Fitting an antibody to a PhnB-like protein

How can one antibody satisfy nonpolar side chains, charged groups and exposed backbone all at once? This site on a PhnB-like domain-containing protein from Pseudomonadota presents all three, spread over strands, loops and a short helix. Nothing here is measured: all structures and outcomes are computed predictions.

Target: MRLTNYLIFNGNAEAAFKFYEQCLRGKITTMMRFGEAPGCENMPAQTRDWLIHVRLEIGDQVLLASDCPPDRPYDGIKGCSVSIQIHDQAQGERIFNALKENGTVQMPYEKTFWAERFGMLVDQFGVPWMINCEKDR

Starting antibody Fv: VH: EVQLVQSGAEVKKPGSSVKVSCKASGGSSIVVIISWVRQAPGQGLEWMGGILPILGSINYAQKFQGRVTITADESTSTAYMELSSLRSEDTAVYYCARRDLEDKKGYGSWGQGTLVTVSS VL: NFMLTQPHSVSESPGKTVTISCTRSSGSIGSSNVYWYQQRPGSAPTTVIYRNDERPSGVPDRFSGSIDSSSNSASLTISGLKTEDEADYYCQSAGDSTLGLVFGGGTKLTVL

HC and LC mark the antibody's heavy and light chains, and residues without a prefix belong to the target. Numbering is sequential along each chain.

1. HC Ile54 packs against Tyr6 and LC Ala94 against Gly39 and Glu41, while HC Ile33 grazes Pro38 and LC Ser97 grazes Gly39. If we make HC Ile33→Val, HC Ile54→Tyr, LC Ala94→His and LC Ser97→Ile, do we lose affinity? Yes, predicted affinity falls, and the start remains the working design. No reliable pose emerges to show why.

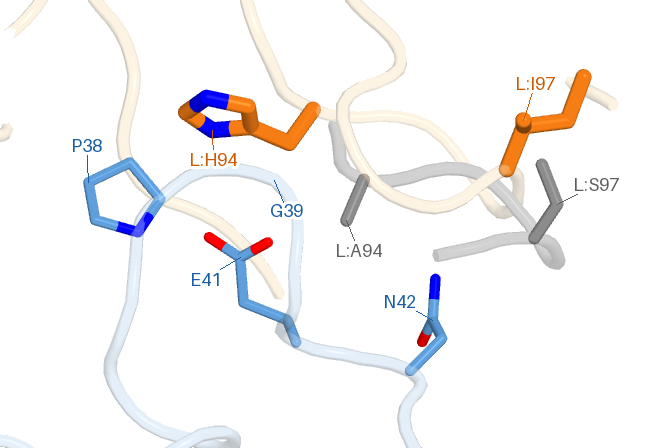
LC Ala94→His and LC Ser97→Ile near Gly39 and Glu41, with old side chains gray, new ones orange and target residues blue. Each close-up shows one of several predicted models, with close polar atoms joined by dashes; the text follows the consensus of the predictions, so the two can differ.

2. LC Ser32, in CDR-L1, rests against Glu41. Tighter or looser binding after LC Ser32→Arg? Looser, by prediction. Arginine could in principle pair with glutamate, but the pose is too uncertain to show where it goes.

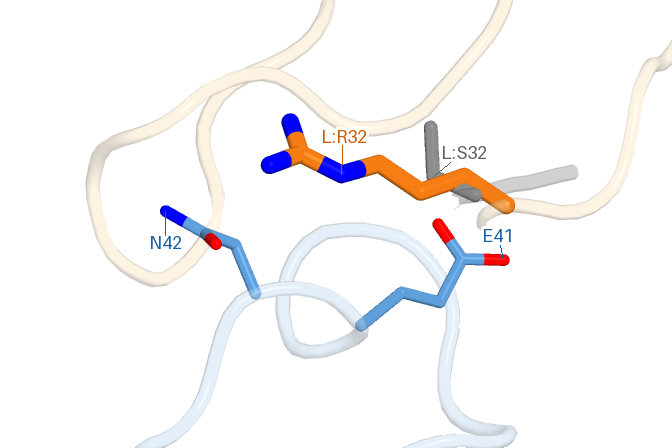
LC Ser32→Arg beside Glu41 and Asn42.

3. HC Lys104, in CDR-H3, only brushes Thr29 and Thr30. Is the HC Lys104→Gly variant a poorer binder than the working design? Yes, it is predicted to be poorer. No dependable pose results, and such faint contacts do not explain the loss.

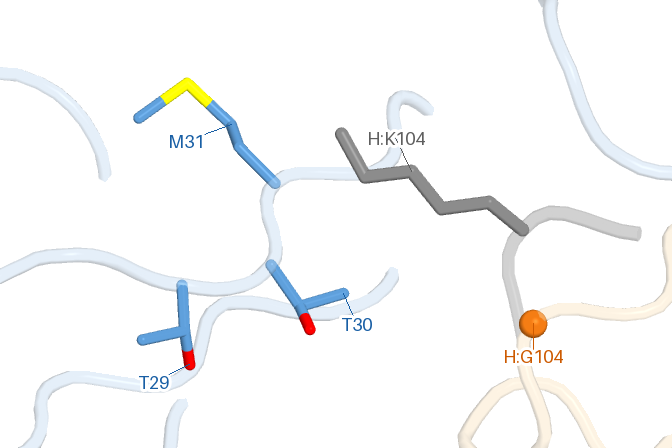
HC Lys104→Gly near Thr29, Thr30 and Met31.

4. HC Leu101, in CDR-H3, lies against the strand residues Met32 and Ile52. Does HC Leu101→Lys improve or worsen binding? It worsens computed binding. The pose is unresolved, but placing a charge against two nonpolar side chains is probably costly.

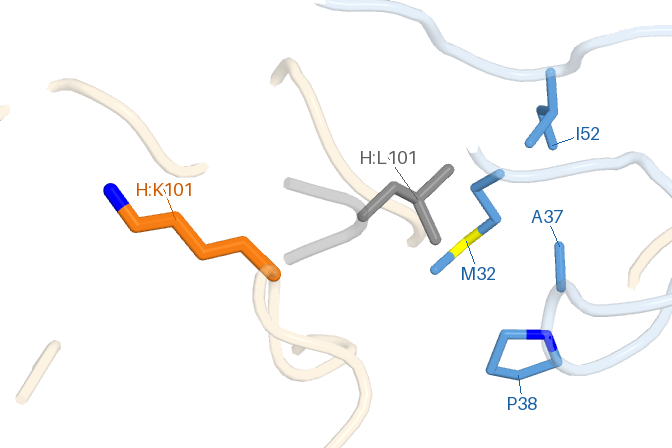
HC Leu101→Lys, overlaid on the earlier pose, near Met32 and Ile52.

5. HC Val31 touches Tyr6 and His53, and HC Glu102 hydrogen-bonds to His53 and forms a salt bridge with Arg55. LC Ser32 and LC Ala94 both meet Glu41. Are HC Val31→Leu, HC Glu102→Asn, LC Ser32→His and LC Ala94→Lys together affinity-enhancing or affinity-reducing? They are expected to be reducing. Removing the salt bridge may contribute, though there is no trustworthy pose to check.

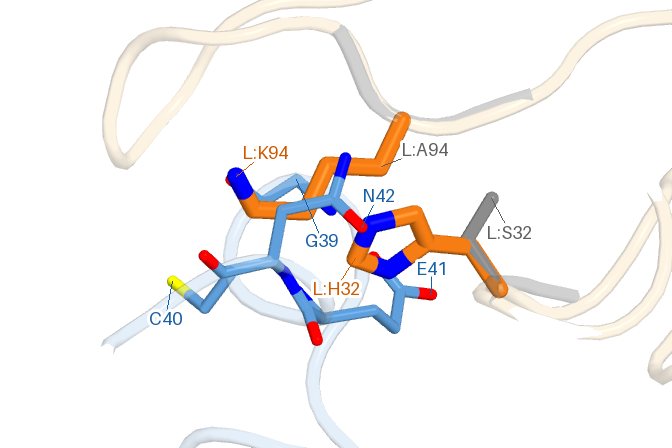
LC Ala94→Lys and LC Ser32→His, overlaid on the earlier pose, near Gly39 and Glu41.

6. HC Gly108, in CDR-H3, has no consistent contact with the target. How does the HC Gly108→Phe variant bind compared with the working design? It is predicted to bind more tightly, and becomes the working design. The new ring settles against Pro38, probably helping because aromatic faces pack well against proline.

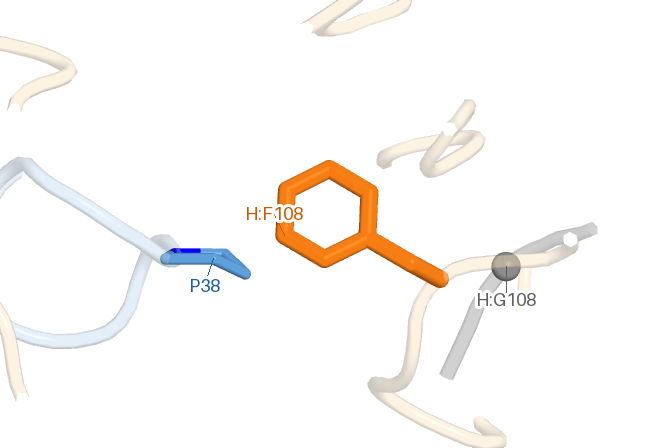
HC Gly108→Phe beside Pro38.

7. HC Gly56 and LC Gly95 make backbone hydrogen bonds to Arg72 and Asn42 respectively, HC Leu101 covers Met32 and Ile52, and LC Gly100 skims Gly39. If we make HC Gly56→Leu, HC Leu101→Ile, LC Gly95→Leu and LC Gly100→Tyr, do we lose affinity? Yes, predicted affinity falls sharply. The variant cannot be placed reliably; swapping three glycines for bulky residues may distort the loops.

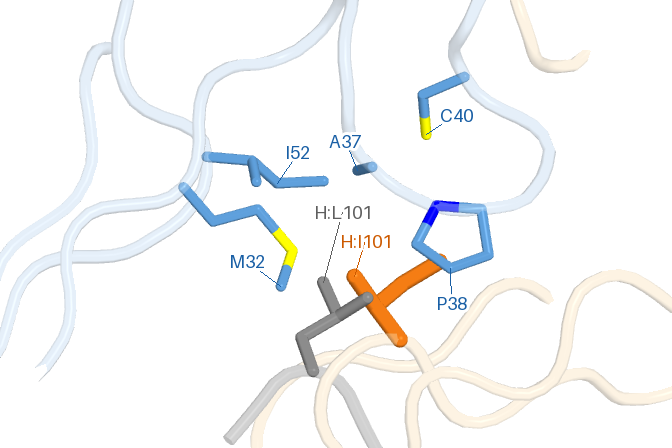
HC Leu101→Ile near Met32, Ala37 and Ile52.

8. HC Arg99, in CDR-H3, leans on Pro38. Tighter or looser binding after HC Arg99→Val? Much tighter, by prediction, and the mutation is kept. Valine still meets Pro38, while LC Ser31 gains a hydrogen bond to Arg48 and LC Asn33 gains one to the Gly35 backbone. HC Leu101 trades Met32 for His53, and HC Val31 leaves Tyr6. A compact, uncharged side chain probably lets this target loop seat better.

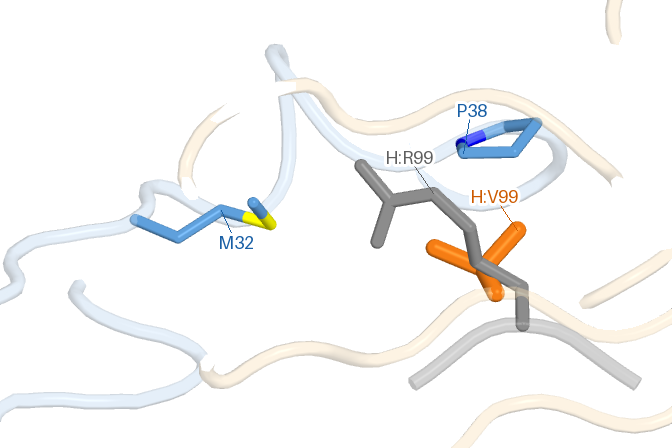
HC Arg99→Val near Met32 and Pro38.

9. In CDR-H2, HC Leu55 touches Phe34, Ser66 and Pro69, and the HC Gly56 backbone hydrogen-bonds to Arg72. HC Lys104 now bonds to the Thr29 backbone, and LC Gly100 skims Gly39. Is the variant with HC Leu55→Phe, HC Gly56→Asp, HC Lys104→Gly and LC Gly100→Ser a poorer binder? No, it is a better one as modelled, and all four mutations carry forward. HC Phe55 spans Ile8 and Ser66 through Pro69, with a backbone bond to Arg72. The other three make only glancing contact. HC Ile30 and HC Val31 gain packing against Tyr6, while HC Glu102 loses its hydrogen bond and salt bridge. Broader packing may outweigh these losses, but this step isolates no mutation, and HC Lys104→Gly alone is unfavorable in step 3.

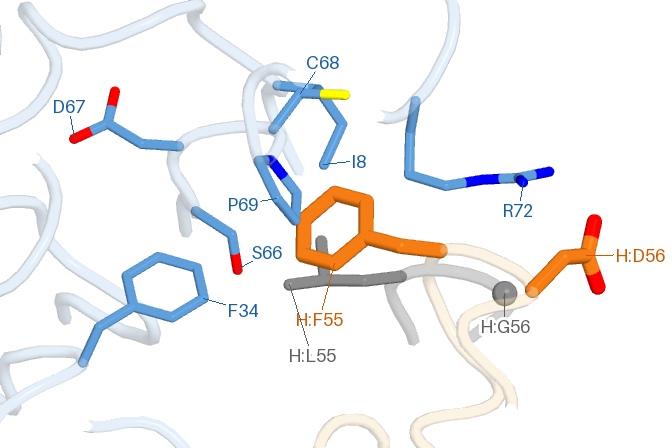
HC Leu55→Phe and HC Gly56→Asp near Ile8, Pro69 and Arg72.

10. HC Gly106, in CDR-H3, lies just within reach of Met32, Glu36 and Pro38. Does HC Gly106→Phe improve or worsen binding? It worsens predicted binding. The ring meets Met32 and Glu36, but the LC hydrogen bonds to Arg48 and Gly35 disappear, suggesting that bulk here displaces neighboring loops.

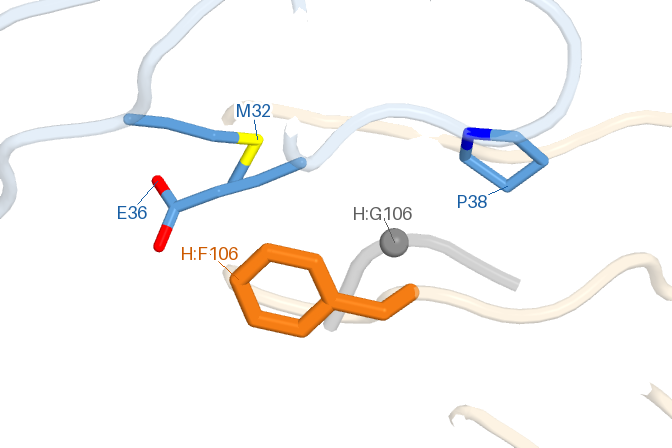
HC Gly106→Phe near Met32, Glu36 and Pro38.

11. HC Phe55 covers Ile8 and Ser66 through Pro69, HC Val99 meets Pro38, HC Glu102 meets His53, and LC Thr98 meets Met43. Are HC Phe55→Leu, HC Val99→Met, HC Glu102→Val and LC Thr98→Tyr together affinity-enhancing or affinity-reducing? They are expected to be strongly reducing. HC Met99 adds Ala37, HC Val102 makes a backbone bond to Thr30, and LC Tyr98 adds Phe34, Cys40 and Pro69. HC Leu55 gives up Ile8, Asp67 and Cys68, which may explain part of the drop.

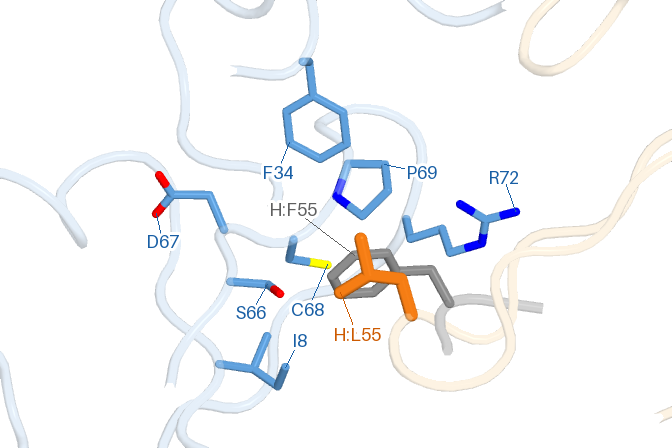
HC Phe55→Leu near Ile8, Phe34 and Pro69.

12. HC Asp56 grazes Arg72, HC Val99 meets Pro38, HC Gly106 brushes Met32, and LC Asn33 hydrogen-bonds to Gly35 and Glu41. How does the variant with HC Asp56→Gly, HC Val99→Met, HC Gly106→Ile and LC Asn33→Tyr bind? Far more weakly than the working design, as computed. HC Ile106 reaches Met32 and LC Arg51 gains a salt bridge with Glu36, but the LC bonds to Arg48 and to the Gly35 and Glu36 backbone vanish. Losing that network plausibly outweighs the gains.

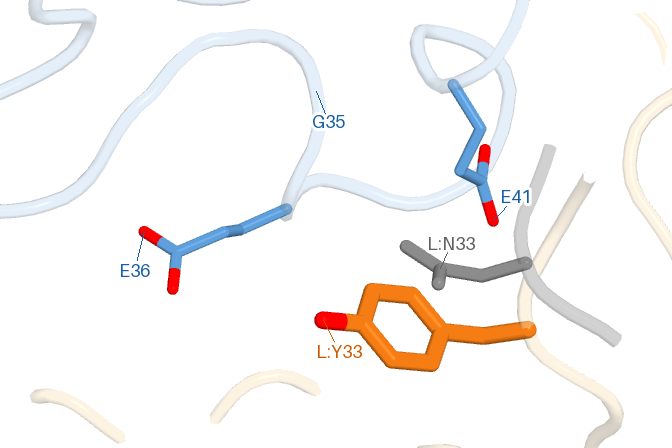
LC Asn33→Tyr beside Gly35, Glu36 and Glu41.

13. HC Leu101 sits against Met32, Ala37 and Ile52, HC Gly106 brushes Met32, HC Phe108 covers Pro38, and LC Thr98 touches Met43. If we make HC Leu101→Tyr, HC Gly106→Ile, HC Phe108→Asn and LC Thr98→Tyr, do we lose affinity? Yes, predicted affinity falls steeply. HC Tyr101 keeps the same partners and LC Tyr98 adds Cys40 and Asp71, but HC Asn108 lets go of Pro38. Step 6 suggests that this loss contributes.

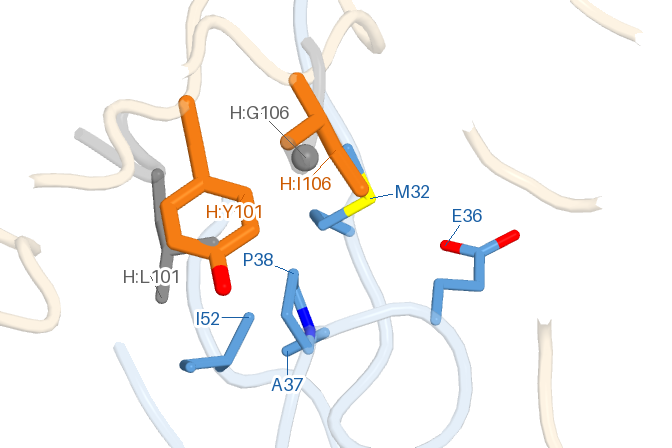
HC Leu101→Tyr and HC Gly106→Ile near Met32, Ala37 and Ile52.

14. HC Phe55 stretches across Ile8 and Ser66 through Pro69. Tighter or looser binding after HC Phe55→Leu alone? Looser, by prediction. Leucine keeps the Arg72 backbone bond but packs only against Phe34 and Pro69. The broad ring apparently fits this patch better, which supports a role for it in step 9.

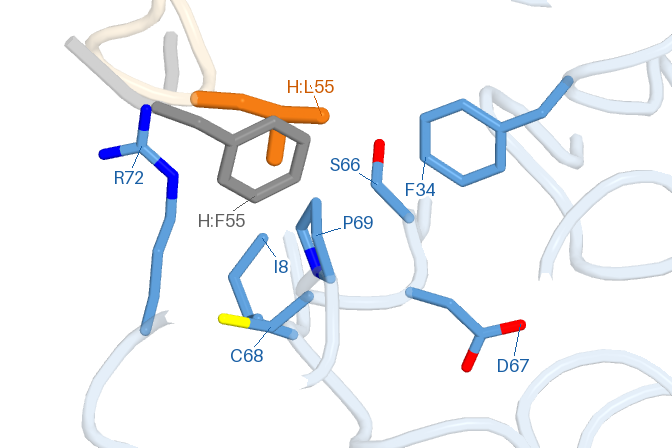
HC Phe55→Leu near Ile8, Phe34 and Ser66 through Pro69.

15. HC Leu101 contacts Met32, Ala37 and Ile52. Is the HC Leu101→Trp variant a poorer binder than the working design? Yes, a poorer one as modelled. Tryptophan reaches the same residues, but HC Leu52 parts from Ile52 and LC Arg51 loses its bond to the Glu36 backbone. The larger side chain may prop the surfaces apart.

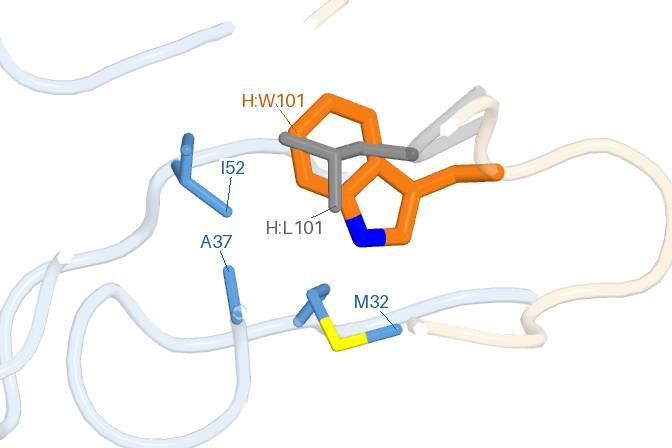
HC Leu101→Trp beside Met32, Ala37 and Ile52.

16. LC Leu99, in CDR-L3, hydrogen-bonds to Gly39, backbone to backbone. Does LC Leu99→Tyr improve or worsen binding? Neither; the prediction looks about neutral, and leucine stays. The bond survives and tyrosine adds packing against Cys40. New contacts elsewhere with Arg72 and Asn42 may be offset by lost bonds to Arg48 and Gly35.

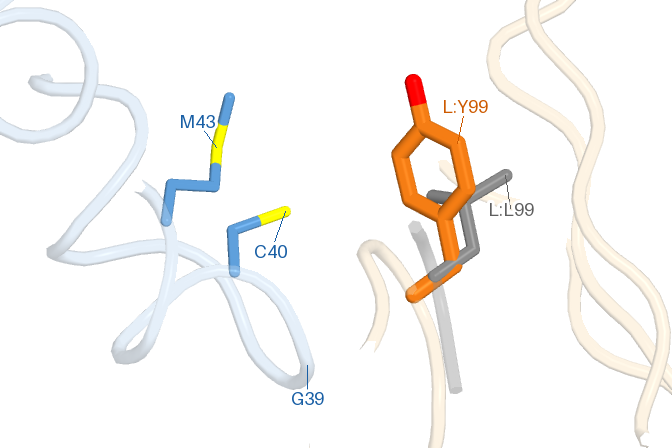
LC Leu99→Tyr near Gly39, Cys40 and Met43.

17. HC Phe55 covers Ile8 and Ser66 through Pro69, HC Glu102 touches His53, HC Gly106 brushes Met32, and LC Thr98 meets Met43. Are HC Phe55→Leu, HC Glu102→Ser, HC Gly106→Ile and LC Thr98→Tyr together affinity-enhancing or affinity-reducing? They are expected to be reducing. HC Ser102 retains His53, HC Ile106 presses on Met32 and LC Tyr98 spreads onto Phe34, Cys40 and Pro69. HC Leu55 again covers less, a likely contributor given step 14.

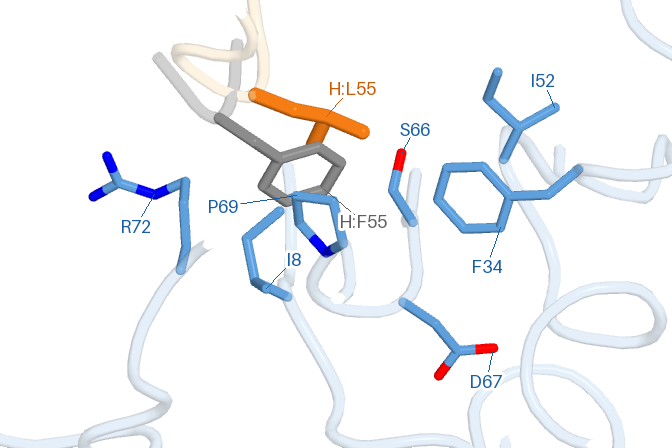
HC Phe55→Leu near Ile8, Phe34, Ser66 and Pro69.

The best design overall comes from step 9 and is predicted to bind far better than the start. It carries HC Leu55→Phe, HC Gly56→Asp, HC Arg99→Val, HC Lys104→Gly, HC Gly108→Phe and LC Gly100→Ser.

Final sequence: VH: EVQLVQSGAEVKKPGSSVKVSCKASGGSSIVVIISWVRQAPGQGLEWMGGILPIFDSINYAQKFQGRVTITADESTSTAYMELSSLRSEDTAVYYCARVDLEDGKGYFSWGQGTLVTVSS VL: NFMLTQPHSVSESPGKTVTISCTRSSGSIGSSNVYWYQQRPGSAPTTVIYRNDERPSGVPDRFSGSIDSSSNSASLTISGLKTEDEADYYCQSAGDSTLSLVFGGGTKLTVL

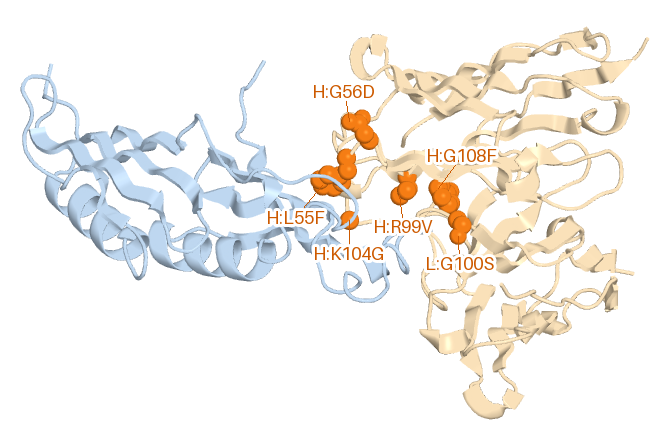
The final complex, with the target pale blue, the antibody pale orange and side chains that differ from the start as orange spheres.

What does this target want? The predictions favor nonpolar side chains of well-matched size: compact valine at HC 99 and phenylalanine at HC 108 against Pro38, phenylalanine at HC 55 across Ile8 and Ser66 through Pro69, and leucine at HC 101 against Met32, Ala37 and Ile52. Beside this core, the favored design hydrogen-bonds to the target's helix and adjoining loop through LC Ser31, LC Asn33, LC Arg51, LC Gly95 and LC Leu99, largely by way of backbone atoms.

The predictions disfavor arginine at HC 99 or LC 32, lysine or tryptophan at HC 101, and bulk in place of HC Gly106. They also give little reward for extra packing that comes at the expense of the light chain's hydrogen bonds.